Q: What is the target, and where does the binder sit?

A: It is a tail assembly chaperone, possibly just one domain of it. The binder, a nanobody, sits on a patch of helices and loops that mixes acidic and hydrophobic side chains.

Q: The target sequence is MSTPHRITSASDPKNKVAIEFTSEDENGVESVHTFTVRKWHYRSKAVVRAAQKWIKEQKALVGKPEDEGGREDPPTELELMVYSIRQLVGNEMADLVDDLSIGEQFEIWQTWNGNAPVTEGES

The starting nanobody is QVKLEESGGGLVQAGGSLRLSCAASGRTSRINSMGWFRQTPGKERELVAAISLSSGRTHYADSVKGRFTISRDNAKSTVYLQMNSLKPEDTAVYYCAAKRRGENRLYWGPGTQVTVSS

Structure prediction before any mutation:
């Protein structure tokens, strides 16, 4: 009989990711920011349910007038990511990430979602 | 509102090249990033390339690195996607996207079809 493989608890610190990025203020001064969250697939049931509810609410706004909060397209993964940062980390961090370029947001998303390429060795 | 208009799509043979353009108009102040996504039927839109309008920094999907180049003009209202060494798997509708600073959403163009035949 083989020994069963023990699955790490979702709350285990090893199931977290630290994300670092830089921002620029209006004067071009750069600042470094860091936040730590559970890896995307280890989010609590409550967090997942809230995200699903938010997605449903945003999808229900598609085709409604803009003055009623309507939108033309469903929310993107990047929008969901910023929403999730606001809920899990706070408004200030979410606003900083929301100010980043599409490419920078996508890099954060890939790191958090676990789609980053596997790298060999240490850097 | 931000209005995006793509152009330059069409039919091309494998190994060929196309250049897509996307012009932004309307509330273009505070647009800080633009990019290209593509979509095939039944799949989600995927990022192809993006550029920061403030820094000029670019990002590419792995599947297009070395073949596609995103660039911007001096006005920062227009971005281009130079697509070289095209493959049949590059066939998709290509959408221009723009992000305004301070808004948690993307603005989209209507899309342009790119078809790469063997």
């Amino acid at each position: 009989m083989s020994t069963p493989h023990r699955i790490t608890s979702a709350s285990d610190p090893k199931n977290k990711v630290a994300i670092e990025f830089t921002s620029e203020d209006e004067n071009g001064v750069e600042s470094v920011h860091t936040f730590t969250v559970r890896k995307w697939h280890y989010r609590s049931k409550a967090v997942v349910r809230a995200a699903q509810k938010w997605i449903k609410e945003q999808k229900a706004l598609v085709g409604k007038p803009e003055d009623e909060g309507g939108r033309e397209d469903p929310p993107t993964e990047l929008e969901l990511m910023v929403y999730s940062i606001r809920q899990l980390v706070g408004n200030e961090m979410a606003d900083l990430v929301d100010d980043l370029s599409i490419g920078e947001q996508f890099e954060i998303w890939q790191t958090w979602n676990g789609n980053a390429p596997v790298t060999e060795g240490e850097s | 509102q931000v209005k995006l208009e793509e152009s330059g799509g069409g039919l091309v043979q494998a190994g060929g090249s196309l250049r897509l353009s996307c012009a932004a108009s309307g509330r273009t102040s505070r647009i800080n990033s633009m990019g290209w996504f593509r979509q095939t039927p039944g799949k989600e839109r995927e990022l192809v390339a993006a550029i920061s309008l403030s820094s000029g920094r670019t990002h590419y999907a792995d599947s297009v690195k070395g073949r596609f180049t995103i660039s911007r003009d001096n006005a920062k209202s227009t971005v281009y996607l130079q697509m070289n060494s095209l493959k049949p798997e590059d066939t998709a509708v290509y959408y221009c996207a723009a992000k305004r600073r301070g808004e948690n959403r993307l603005y989209w163009g209507p899309g342009t079809q790119v078809t790469v035949s063997s």

How do they meet?

A: Numbering runs sequentially along each chain, with no antibody scheme. The binder's Ser33, Phe37, Ala50, Lys99 and Leu106 surround target Ile102, while its Lys99 and Arg101 form salt bridges with target Asp98 and Asp99. All structures and effects on binding here are computed predictions, not measurements.

Q: What does K99L+R105K do?

A: Predicted affinity decreases sharply. In CDR3, Leu99 still touches target Ile102 but loses lysine's salt bridge and backbone hydrogen bond to Asp98. Lys105 pairs with target Asp73 in a shifted pose, which apparently cannot compensate.

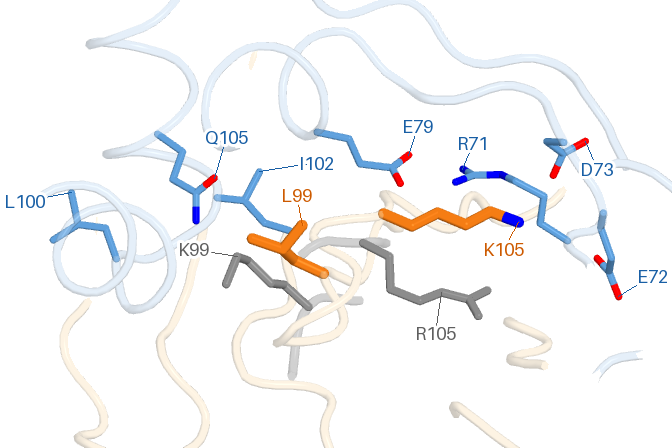
K99L+R105K near target Asp73 and Ile102, with old side chains gray, new ones orange and target residues blue. The close-ups each come from a single predicted structure, whose polar contacts are dashed; a bond that most other predictions lack is treated as absent in the text.

Q: And N32S+L106A?

A: This is predicted to be very harmful, and no reliable pose emerges. In the baseline, CDR1's Asn32 hydrogen-bonds to the backbone of target Asp99, and CDR3's Leu106 rests against target Ile102. Both replacements are shorter and may fall out of reach.

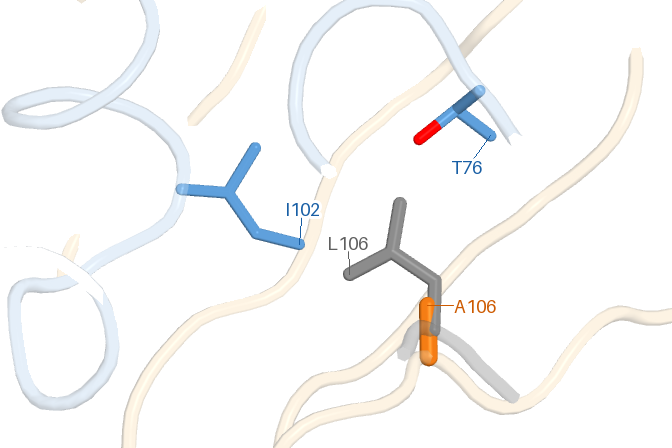
L106A beside target Thr76 and Ile102.

Q: What about S33N+E103Y?

A: The mutant is predicted to diminish binding greatly, leaving its placement uncertain. Binder Ser33 fits against target Ser101 and Ile102 and hydrogen-bonds to the latter's backbone, so asparagine may crowd it. Binder Glu103 only grazes the target, but its edit could also contribute.

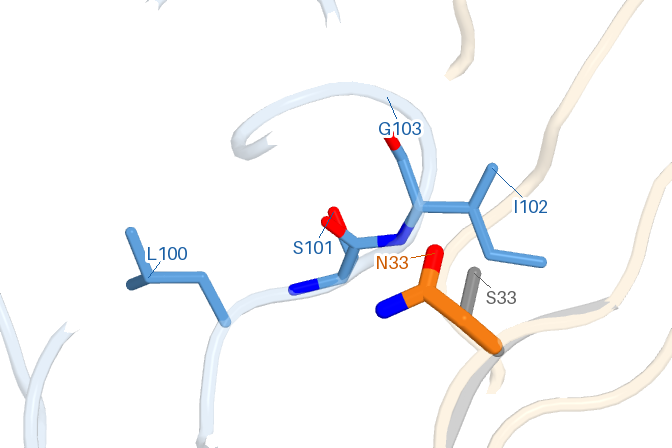
S33N laid onto the baseline pose, near target Ser101 and Ile102.

Q: How does K99I+E103H fare?

A: Predicted affinity decreases steeply, with no dependable pose. Isoleucine cannot supply binder Lys99's salt bridge to target Asp98, a plausible cause, though the histidine's effect cannot be separated.

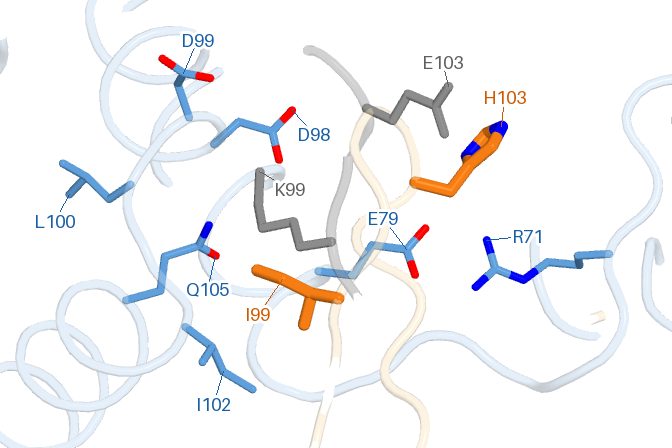
K99I+E103H near target Asp98, Asp99 and Ile102.

Q: What happens with G35Q+G102S?

A: It is predicted to be strongly harmful, and the complex is poorly defined. Binder Gly35 lies just beside target Ile102, and binder Gly102 beside Asp98 and Asp99. Side chains here might clash or restrict the backbone.

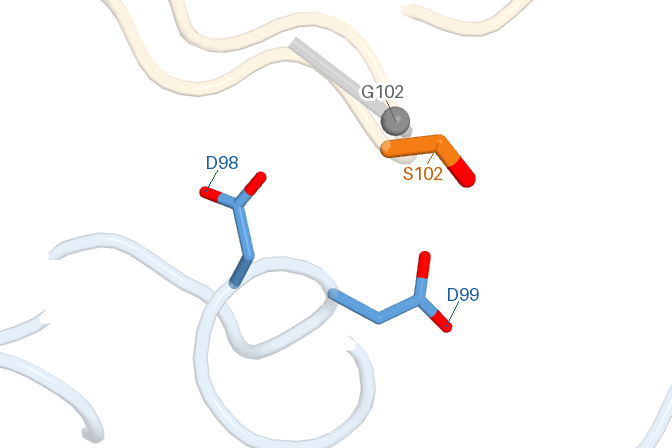
G102S laid onto the baseline pose, near target Asp98 and Asp99.

Q: And M34W+L106S?

A: Predicted affinity decreases greatly, without a convincing pose. Small, polar serine is a poor substitute for binder Leu106 against target Ile102. Binder Met34 hardly meets the target, so tryptophan might instead disturb the nanobody's own packing.

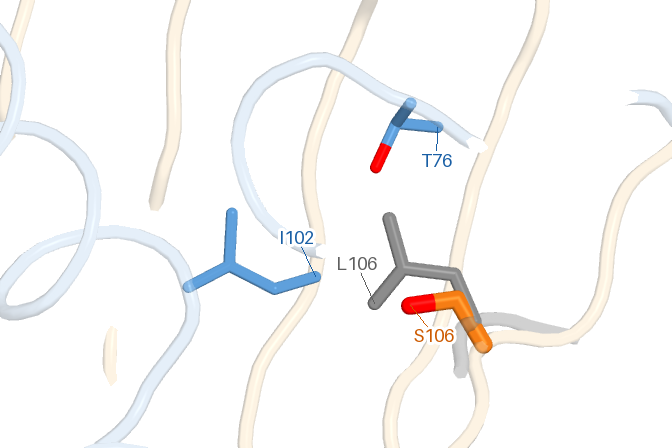
L106S beside target Thr76 and Ile102.

Q: What does M34L+N104T do?

A: It is predicted to be helpful and becomes the baseline. Binder Asn104 lay against target Glu79, Val82 and Asp98; Thr104 concentrates on Asp98 and hydrogen-bonds to it. Leu34 stays marginal to the interface. The pose shifts, pairing binder Glu44 with target Lys59 but breaking binder Lys99's salt bridge. Neither edit can be credited alone.

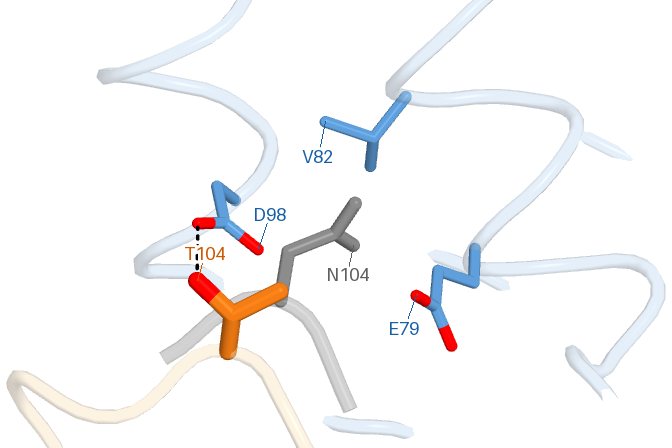
N104T near target Glu79, Val82 and Asp98.

Q: What about R105Y?

A: This single edit is predicted to diminish binding severely, and the pose becomes unreliable. In the new baseline, binder Arg105 hydrogen-bonds to the backbone of target Gly70 and lies along Arg71 despite their like charges. A rigid ring probably cannot reproduce that flexible reach.

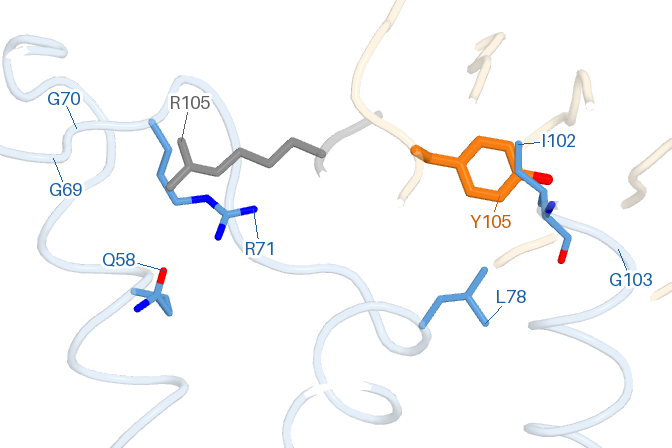
R105Y laid onto the baseline pose, near target Gly70 and Arg71.

Q: And L34Y+K99R?

A: Predicted affinity decreases. Binder Arg99 keeps lysine's contacts with target Asp98 and Ile102 and adds a salt bridge to Asp98, while Tyr34, like leucine, scarcely touches the target. These contacts do not explain the loss.

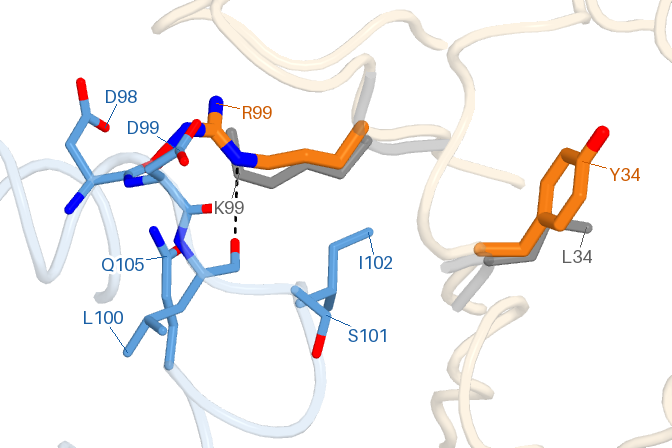
L34Y+K99R near target Asp98 and Ile102.

Q: How does T104N+R105V fare?

A: It is predicted to be very harmful, with no trustworthy pose. The edits remove binder Thr104, which bonds to target Asp98, and Arg105, which reaches target Gly70 and Arg71. Since the starting design accommodates Asn104, the short valine is the likelier culprit.

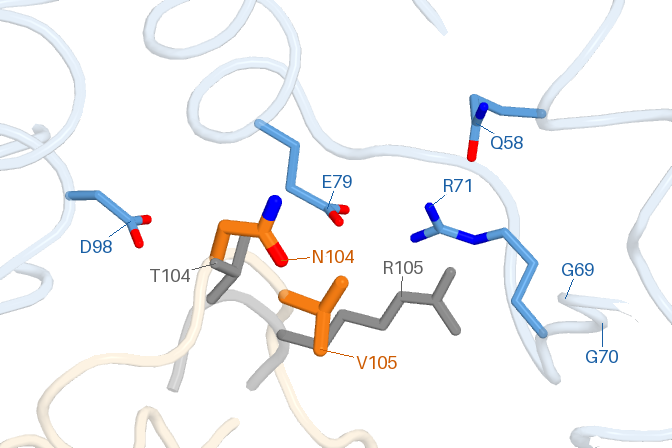
T104N+R105V near target Gly70, Arg71 and Asp98.

Q: What does A97E do?

A: Predicted affinity decreases sharply, and docking is uncertain. Binder Ala97, at the base of CDR3, just brushes target Ile102. Glutamate probably forces bulk and charge into a tight, hydrophobic space.

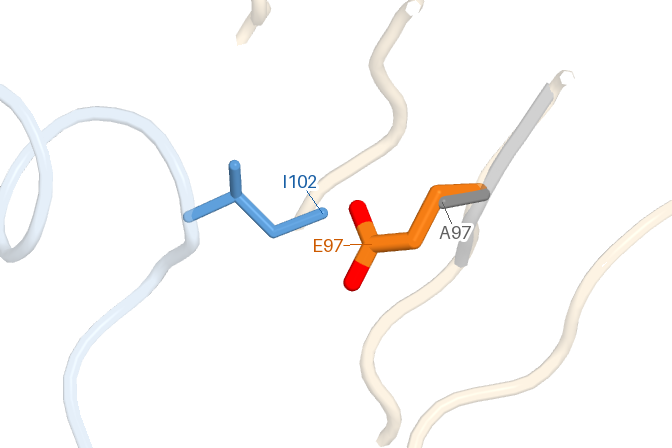
A97E laid onto the baseline pose, beside target Ile102.

Q: And A50M+R105W?

A: The mutant is predicted to be highly harmful and finds no clear pose. CDR2's Ala50 sits against target Ile102, where methionine may not fit. Tryptophan also removes binder Arg105, whose replacement by another aromatic residue is damaging by itself.

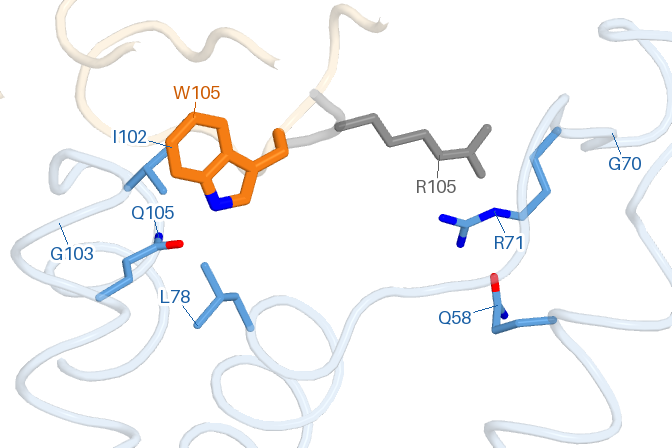
R105W laid onto the baseline pose, near target Gly70 and Arg71.

Q: What about G35L+L106G?

A: It is predicted to diminish binding drastically, with the complex unresolved. Both binder positions border target Ile102. Leucine may overfill the space at 35, while glycine removes the side chain that covers Ile102 from 106.

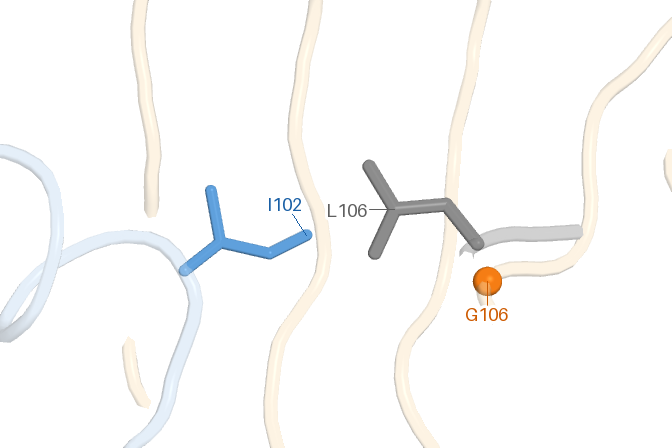
L106G laid onto the baseline pose, beside target Ile102.

Q: What happens with E103L?

A: It is predicted to boost binding and is carried forward. Binder Glu103 has no stable contact, and Leu103 only skims target Asp98, so removing a negative charge near an acidic patch may be what helps. The pose shifts: binder Phe37 returns to target Ile102, Lys99 bonds to the backbone of target Leu100, and Arg57 pairs with target Glu104, while the Glu44 salt bridge disappears.

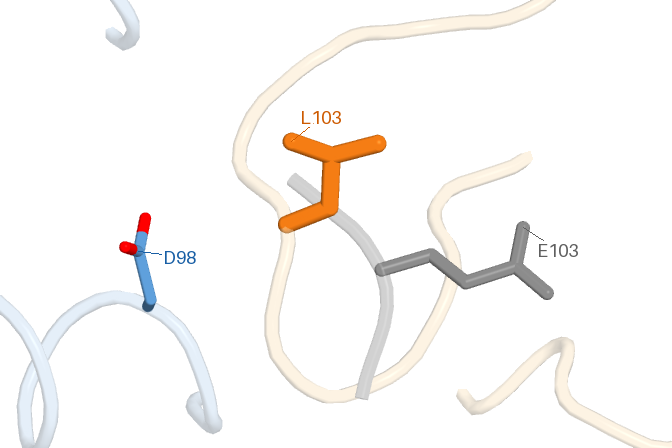
E103L beside target Asp98.

Q: And T104N+L106F?

A: Predicted affinity increases, making this the baseline. Binder Leu106 touched target Thr76 and Ile102; phenylalanine also reaches Leu78 and Glu79, and its backbone hydrogen-bonds to Glu79. Binder Asn104 gives up threonine's side-chain bond to target Asp98, keeps the bond to Gln105 and gains one to Leu78's backbone. The larger ring plausibly fills the site better, but the edits share the result.

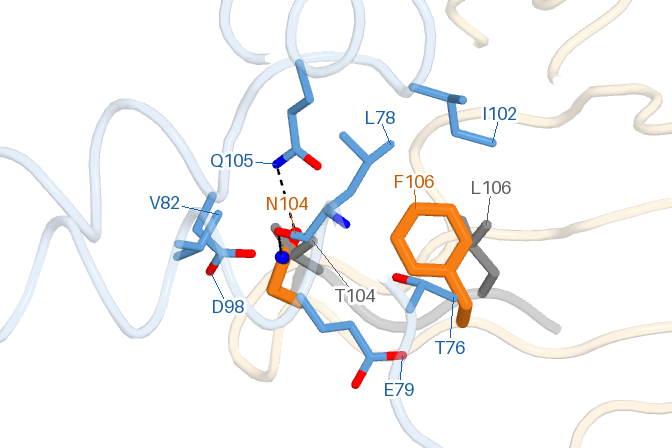
T104N+L106F among target Thr76, Leu78, Glu79, Ile102 and Gln105.

Q: What does N32L+G35L do?

A: It is predicted to be severely harmful, with no credible pose. Binder Asn32 now hydrogen-bonds to the backbones of target Asp99 and Leu100, which leucine's side chain cannot do. Leu35 may again crowd target Ile102.

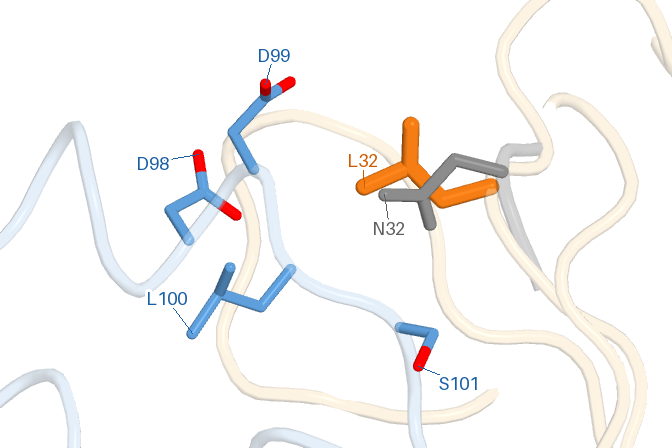
N32L laid onto the baseline pose, near target Asp99 and Leu100.

Q: And N104G+F106G?

A: Predicted affinity decreases dramatically, and the pose is undetermined. Glycines strip away binder Asn104's side-chain hydrogen bonds and binder Phe106's packing across target Thr76, Leu78, Glu79 and Ile102. They probably loosen CDR3 as well.

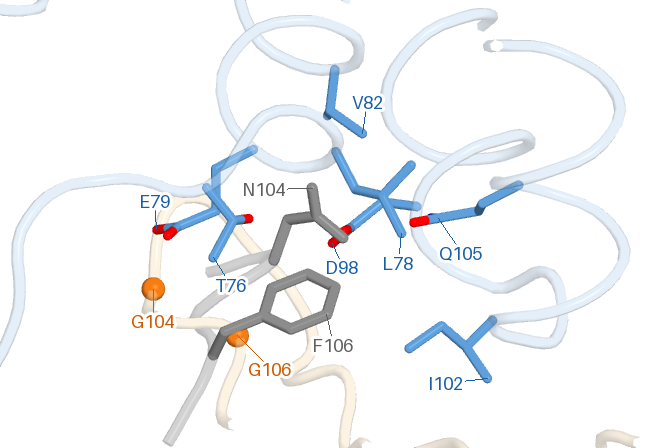
N104G+F106G near target Leu78, Val82, Ile102 and Gln105.

Q: Which design is best overall?

A: The one carrying M34L+E103L+L106F, with position 104 back at asparagine. Its predicted binding is far better than the start's, and its interface is modelled with confidence.

Its sequence is QVKLEESGGGLVQAGGSLRLSCAASGRTSRINSLGWFRQTPGKERELVAAISLSSGRTHYADSVKGRFTISRDNAKSTVYLQMNSLKPEDTAVYYCAAKRRGLNRFYWGPGTQVTVSS

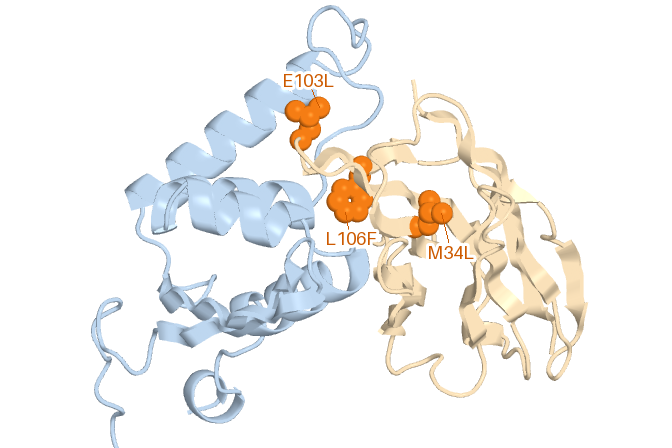
The final complex, with the target pale blue, the binder pale orange and side chains that differ from the start as orange spheres.

Q: What does this target want from a binder?

A: The predictions favor a snug enclosure for target Ile102: small Ser33 and Ala50, aromatic Phe37, and a large hydrophobe at binder position 106, best seen as phenylalanine. Binder Gly35 and Ala97 appear to leave necessary room.

Around that center, they favor positive binder residues Lys99 and Arg101 facing target Asp98 and Asp99, with leucine rather than glutamate at binder position 103. Hydrogen bonds come from the binder's Asn32, His59, Gly102 backbone and a small polar residue at 104, either asparagine or threonine. Binder Arg105 is worth keeping against the target's Arg71 loop.

The predictions disfavor acid at binder position 97 and tyrosine at 105. Less certainly, because these edits come in pairs, they argue against bulk at 33, 35 or 50, aromatics at 34, losing the charge at 99 and shrinking 106.